# Editing a minibinder against a Thermithiobacillus antitoxin

The target was the antitoxin of a type II RES/Xre toxin-antitoxin system from Thermithiobacillus.

Target sequence: MLDTRRIADVLGGPRVLGREIERTTEAIELVRDGLPTRVLDVIMARLDLSRDEVSAVAGIPLRTLARRQREEKLKPEESNRIYRLAQITAFAEDVFGDLDKAHHWLRKPNRALGGQVPLDLLDTDLGTAEIRNVLGRIAHGVHS

Starting binder: SFEDRNAFYTVRYFARRARESKKYREKYSEEEQRRILEYLEENRRLVAEGKTSFLELLELARKYIQ

All structures and outcomes described here were computed, and none was measured in the laboratory.

## 1. F2M/R17K/L55Q/L58F

In binder helix 1, F2 lay against target D9 and G12, while R17 formed a salt bridge with target D48 and touched S50. In helix 4, L55 contacted target R15 and V16, and L58 met D41 and V42.

The mutant was predicted to be strongly deleterious, so the starting binder remained the working design. No reliable binding mode emerged, and the blame could not be divided among the edits.

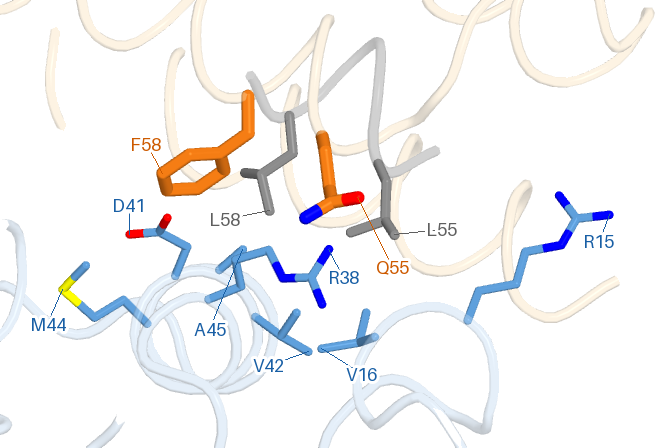
L55Q/L58F near target R15, V16, D41 and V42, with old side chains in gray, new ones in orange and target residues in blue. Dashes in these pictures mark polar contacts in a single prediction; some don't hold up in repeat predictions, and the text doesn't count them.

## 2. R12Y

Binder R12, in helix 1, formed a salt bridge with target D100. Tyrosine here was expected to reduce affinity sharply and was dropped. The complex could not be modelled with confidence, leaving it unclear whether the lost charge or the bulky ring was responsible.

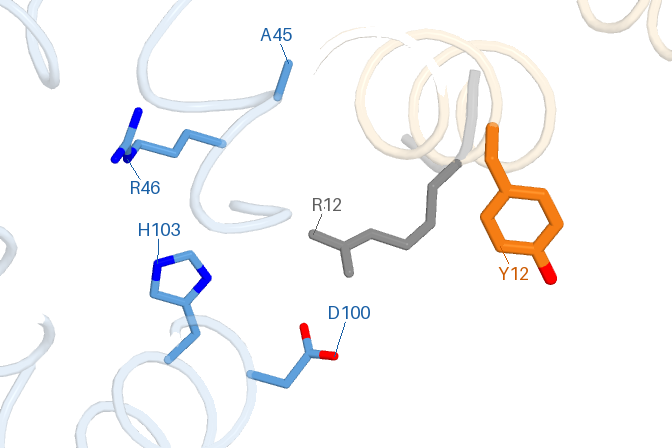
R12Y laid onto the earlier design's pose, near target R46, D100 and H103.

## 3. F2R

This edit replaced only the binder ring that rested on target D9 and G12. It was predicted to diminish binding severely and was discarded. No dependable pose was found. Although arginine could in principle pair with an aspartate, a flat ring may suit the backbone exposed around a glycine better than a flexible, charged chain does.

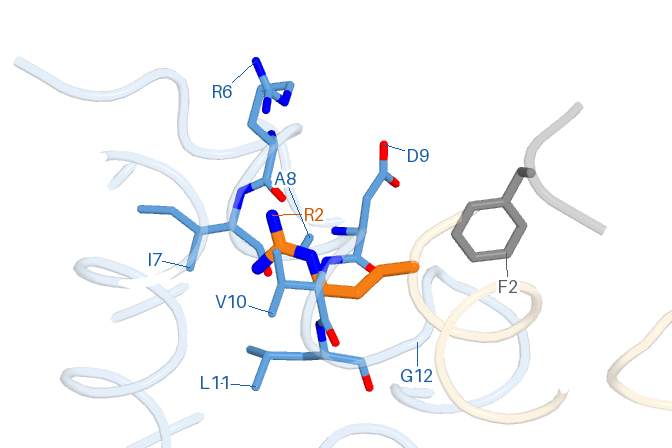
F2R laid onto the earlier design's pose, near target D9, V10 and G12.

## 4. S53P

Binder S53, in the loop just before helix 4, only grazed target R15. The proline mutant was far superior by the score and became the working design.

P53 now packed against target R15. Binder F2 shifted from target G12 toward P14, R5 reached target L99, and N6 gained a hydrogen bond to the backbone of target D9. Proline restricts the backbone and often suits the start of a helix, so it may have steadied the binder's seating. The salt bridges from binder R12 to target D100 and from R17 to target D48 disappeared, suggesting that neither was essential.

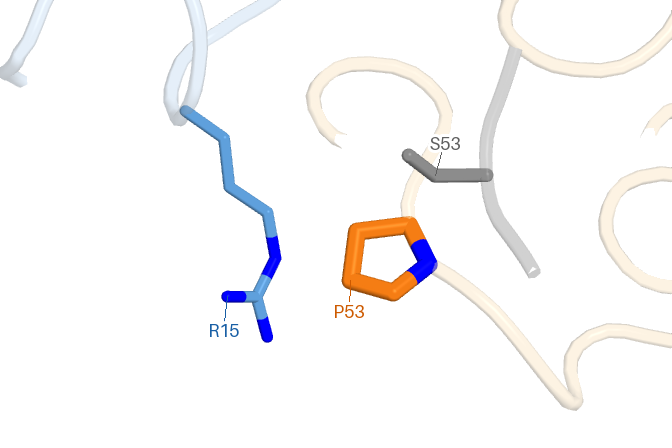
S53P beside target R15.

## 5. N6L

Binder N6, in helix 1, hydrogen-bonded to target R46 and the backbone of D9. Leucine was predicted to be highly deleterious and was not kept. The mutant had no convincing pose. Leucine resembles asparagine in size but its side chain cannot form hydrogen bonds, so it probably left those polar partners unsatisfied.

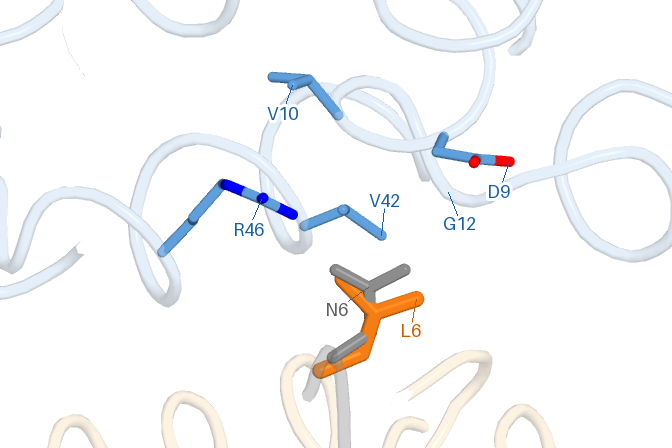
N6L near target D9, V10, V42 and R46.

## 6. R5K

Binder R5, in helix 1, leaned on target L99. Lysine was predicted to be about neutral, and the working design retained arginine. K5 made the same contact, which suggests that the leucine needed only the hydrocarbon portion of the side chain.

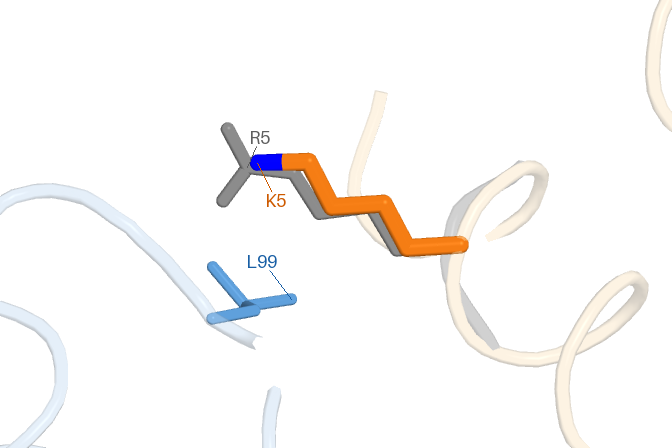
R5K beside target L99.

## 7. F2W/F54V/E59K/R62S

Binder F2 covered target D9, G13 and P14. Along helix 4, F54 packed against target V16 and V42, E59 paired with target R38, and R62 touched R38 while forming a salt bridge with target D41.

Together, the edits were expected to reduce affinity greatly, and none was retained. W2 sat over target G12 and G13, V54 had no lasting contact, K59 touched R38 without a salt bridge, and S62 hardly reached it. Binder N6 lost both hydrogen bonds and R5 left target L99. New salt bridges from binder E3 to target R15 and from R12 to target D100 apparently could not compensate, though no edit could be singled out.

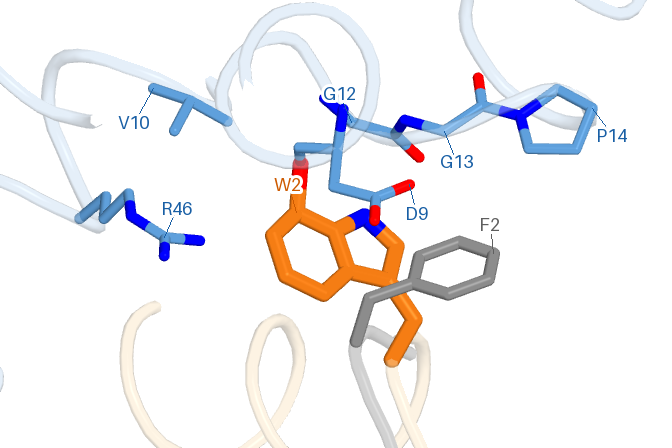
F2W near target D9, G12, G13 and P14.

## 8. L58V

Binder L58, in helix 4, nestled against target R38 and V42. The valine mutant was far inferior by the score and was set aside.

V58 touched target D41 instead. Binder P53 lost target R15, and R62 lost its packing against target R38 and D41, although the E3 and R12 salt bridges appeared again. Valine is shorter and less favorable in a helix, and probably could not fill the space beside target V42.

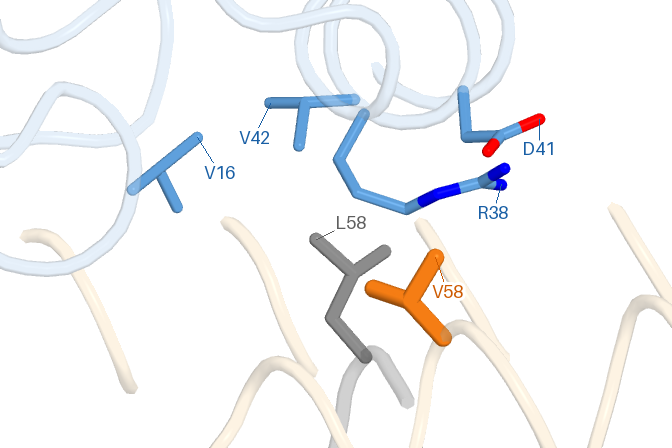
L58V among target V16, R38, D41 and V42.

## 9. Y9M

Binder Y9, in helix 1, spanned target A45, R46, L99 and H103. Methionine was predicted to diminish binding, so tyrosine stayed.

M9 held on to R46 and L99 but missed A45 and H103. Binder Y13 also lost its hydrogen bond to the backbone of target L49, and E59 its salt bridge to target R38. A slender chain probably covered this broad patch less well than a ring.

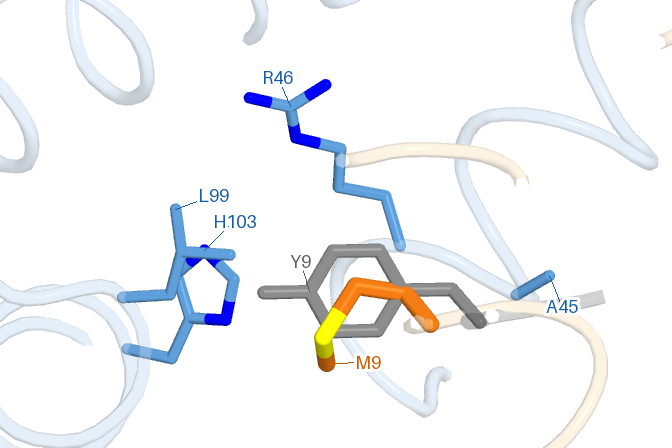
Y9M among target A45, R46, L99 and H103.

## 10. R5M/Y13L/R16G/R62A

Binder R5 touched target L99. Y13, also in helix 1, rested on target M44, A45 and D48 and bonded to the L49 backbone. R16 and R62 formed salt bridges with target D48 and D41, respectively.

This combination was predicted to be severely deleterious and was abandoned. It produced no trustworthy pose. Removing a ring and the charges facing both aspartates, while placing glycine in a helix, offered several possible causes that could not be separated.

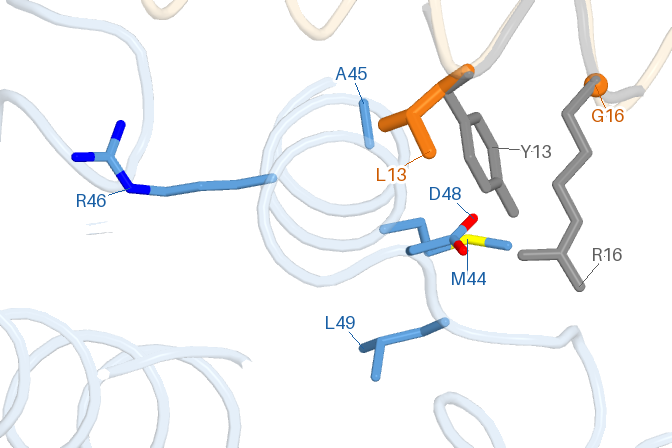
Y13L/R16G laid onto the earlier design's pose, near target M44, A45, D48 and L49.

## 11. R16K

Binder R16, in helix 1, paired with D48 in a target loop. Lysine was predicted to boost binding and joined S53P in the working design. K16 preserved the salt bridge and also packed against D48, perhaps because its smaller charged tip fitted more closely.

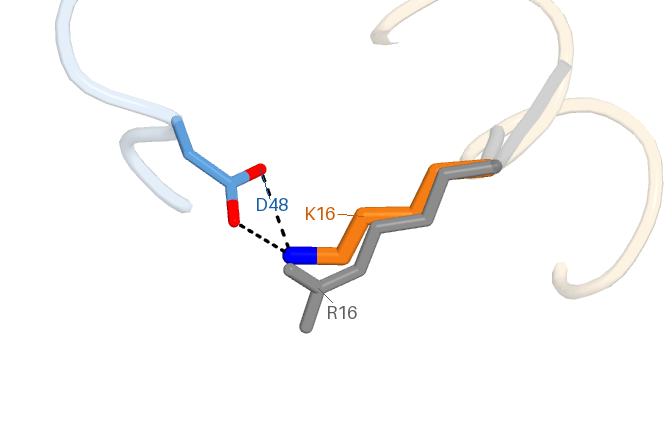
R16K beside target D48.

## 12. R62E

Binder R62 packed against target R38 and D41, formed a salt bridge with D41, and now also bonded to the backbone of target Q69. Reversing its charge was expected to reduce affinity drastically, and the edit was rejected. The binder found no well-defined position, plausibly because glutamate replaced the attraction to D41 with repulsion.

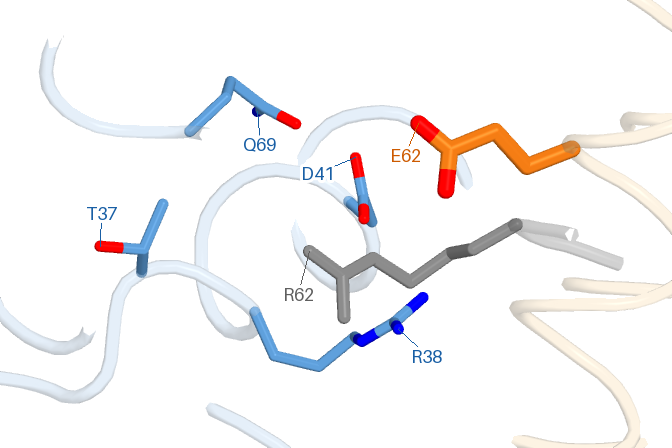
R62E near target R38, D41 and Q69.

## 13. F2I/R5Y/Y13L/R62K

The old binder residues reached across the site: F2 to target D9, G13 and P14; R5 to L99; Y13 to M44, A45, D48 and L49; and R62 to R38, D41 and Q69.

By the score, the mutant was far inferior, and the working design stood. Its placement was too uncertain to assign contacts. Keeping a positive charge at binder position 62 was not enough here, but the rings removed at 2 and 13 were also possible causes.

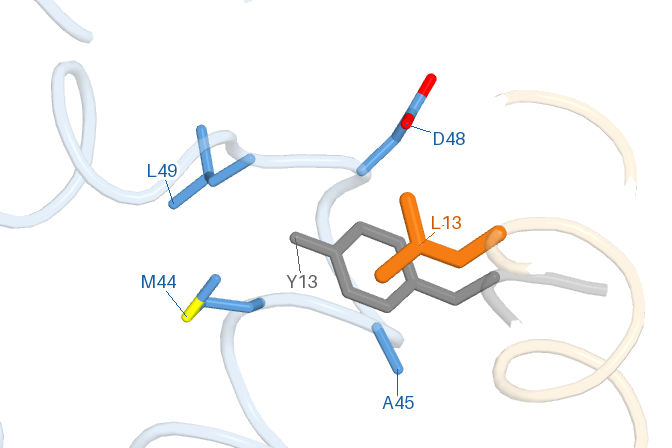
Y13L near target M44, A45, D48 and L49.

## 14. R5H/R12Q/Y13F/P53G

Binder R5 met target L99, R12 only brushed target R46, Y13 lay on target M44, A45 and D48 with a bond to L49, and P53 touched target R15.

The set was predicted to diminish binding greatly and was not carried forward. No credible complex resulted. Phenylalanine lacks tyrosine's hydroxyl, and glycine may have loosened the loop that proline restrained, but neither effect was isolated.

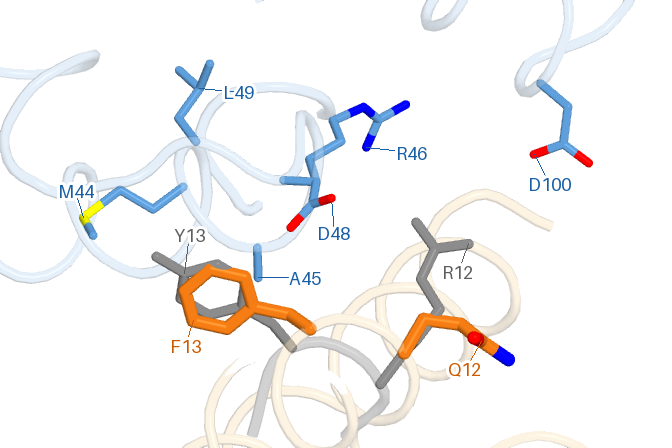
Y13F/R12Q near target M44, A45, R46, L49 and D100.

## 15. N6Y/Y13D/P53Q/R62D

Binder N6 bonded to target D9 and R46, Y13 covered the target patch from M44 to L49, P53 met target R15, and R62 engaged target R38, D41 and Q69.

These edits were predicted to be strongly deleterious and were discarded. The pose was again unresolved. The new aspartates may have been repelled by target D48 and D41, though losing the asparagine or proline could also have contributed.

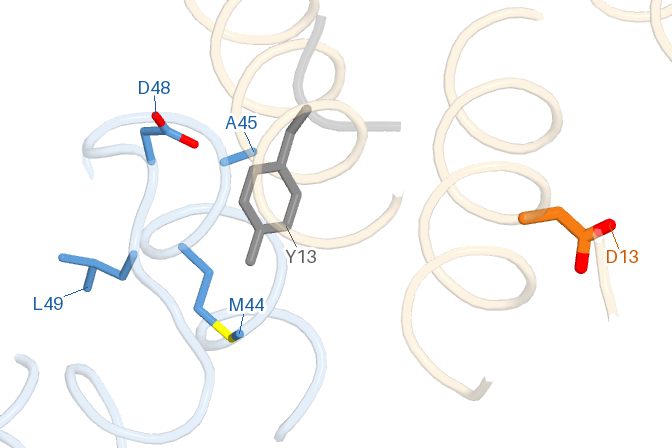
Y13D laid onto the earlier design's pose, near target M44, A45, D48 and L49.

## 16. F2Y/R5V/L55D/Q66G

Binder F2 lay on target D9, G13 and P14, R5 on target L99, and L55 on target R15, V16 and R38. The binder's terminal Q66 had no persistent contact.

The mutant was expected to enhance affinity, and all four edits entered the working design. Y2 and V5 kept their predecessors' partners, and G66 stayed free. D55 still touched target R15 and V16 and added a salt bridge to R15. Binder F14 and R17 engaged target D41, and F54 reached target G12. Meanwhile, binder Y13 lost target D48 and L49, and K16 kept only its salt bridge to D48. The new charge pairs may have helped, but the gain could be credited only to the group.

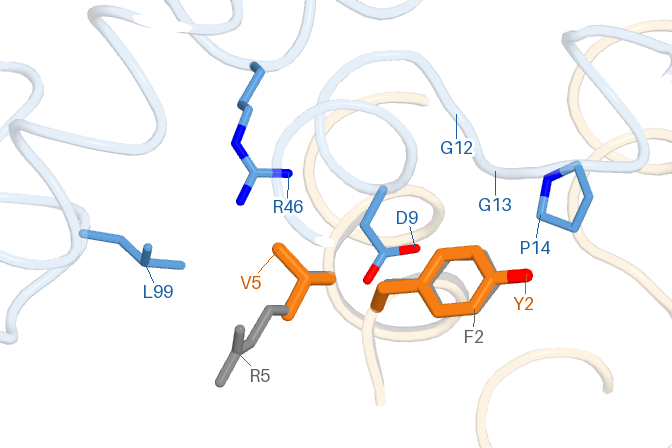
F2Y/R5V near target D9, G13, P14 and L99.

## What this target wants from a binder

The best design overall carried F2Y/R5V/R16K/S53P/L55D/Q66G. It had a confidently modelled interface and was far superior to the start by the score.

Final binder: SYEDVNAFYTVRYFAKRARESKKYREKYSEEEQRRILEYLEENRRLVAEGKTPFDELLELARKYIG

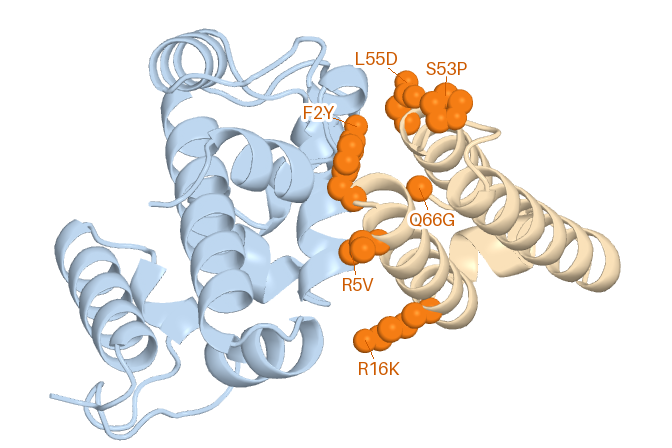
The whole final complex, with the target in pale blue, the binder in pale orange and side chains that differ from the start as orange spheres.

In binder helix 1, the predictions favor phenylalanine or tyrosine at 2, over the target's G13 and P14, and asparagine at 6, bonding to target D9 and R46. They favor tyrosine at 9, spanning target A45, R46, L99 and H103, and lysine at 16 against target D48. Position 5 accepted arginine, lysine or valine against target L99. Tyrosine at 13, on target M44 and A45, seems worth keeping, although it was never changed alone.

Around binder helix 4, the predictions favor proline at 53, leucine at 58 against target V16 and V42, and arginine at 62 facing target D41. With less direct evidence, they also support phenylalanine at 54 on the same valines, and acidic residues at 55 and 59 facing target R15 and R38.

The predictions argue against arginine at binder position 2, leucine at 6, tyrosine at 12, methionine at 9, valine at 58 and a negative charge at 62. Extra salt bridges did not rescue mutants that had lost packing or hydrogen bonds, so the predictions favor preserving those close contacts first.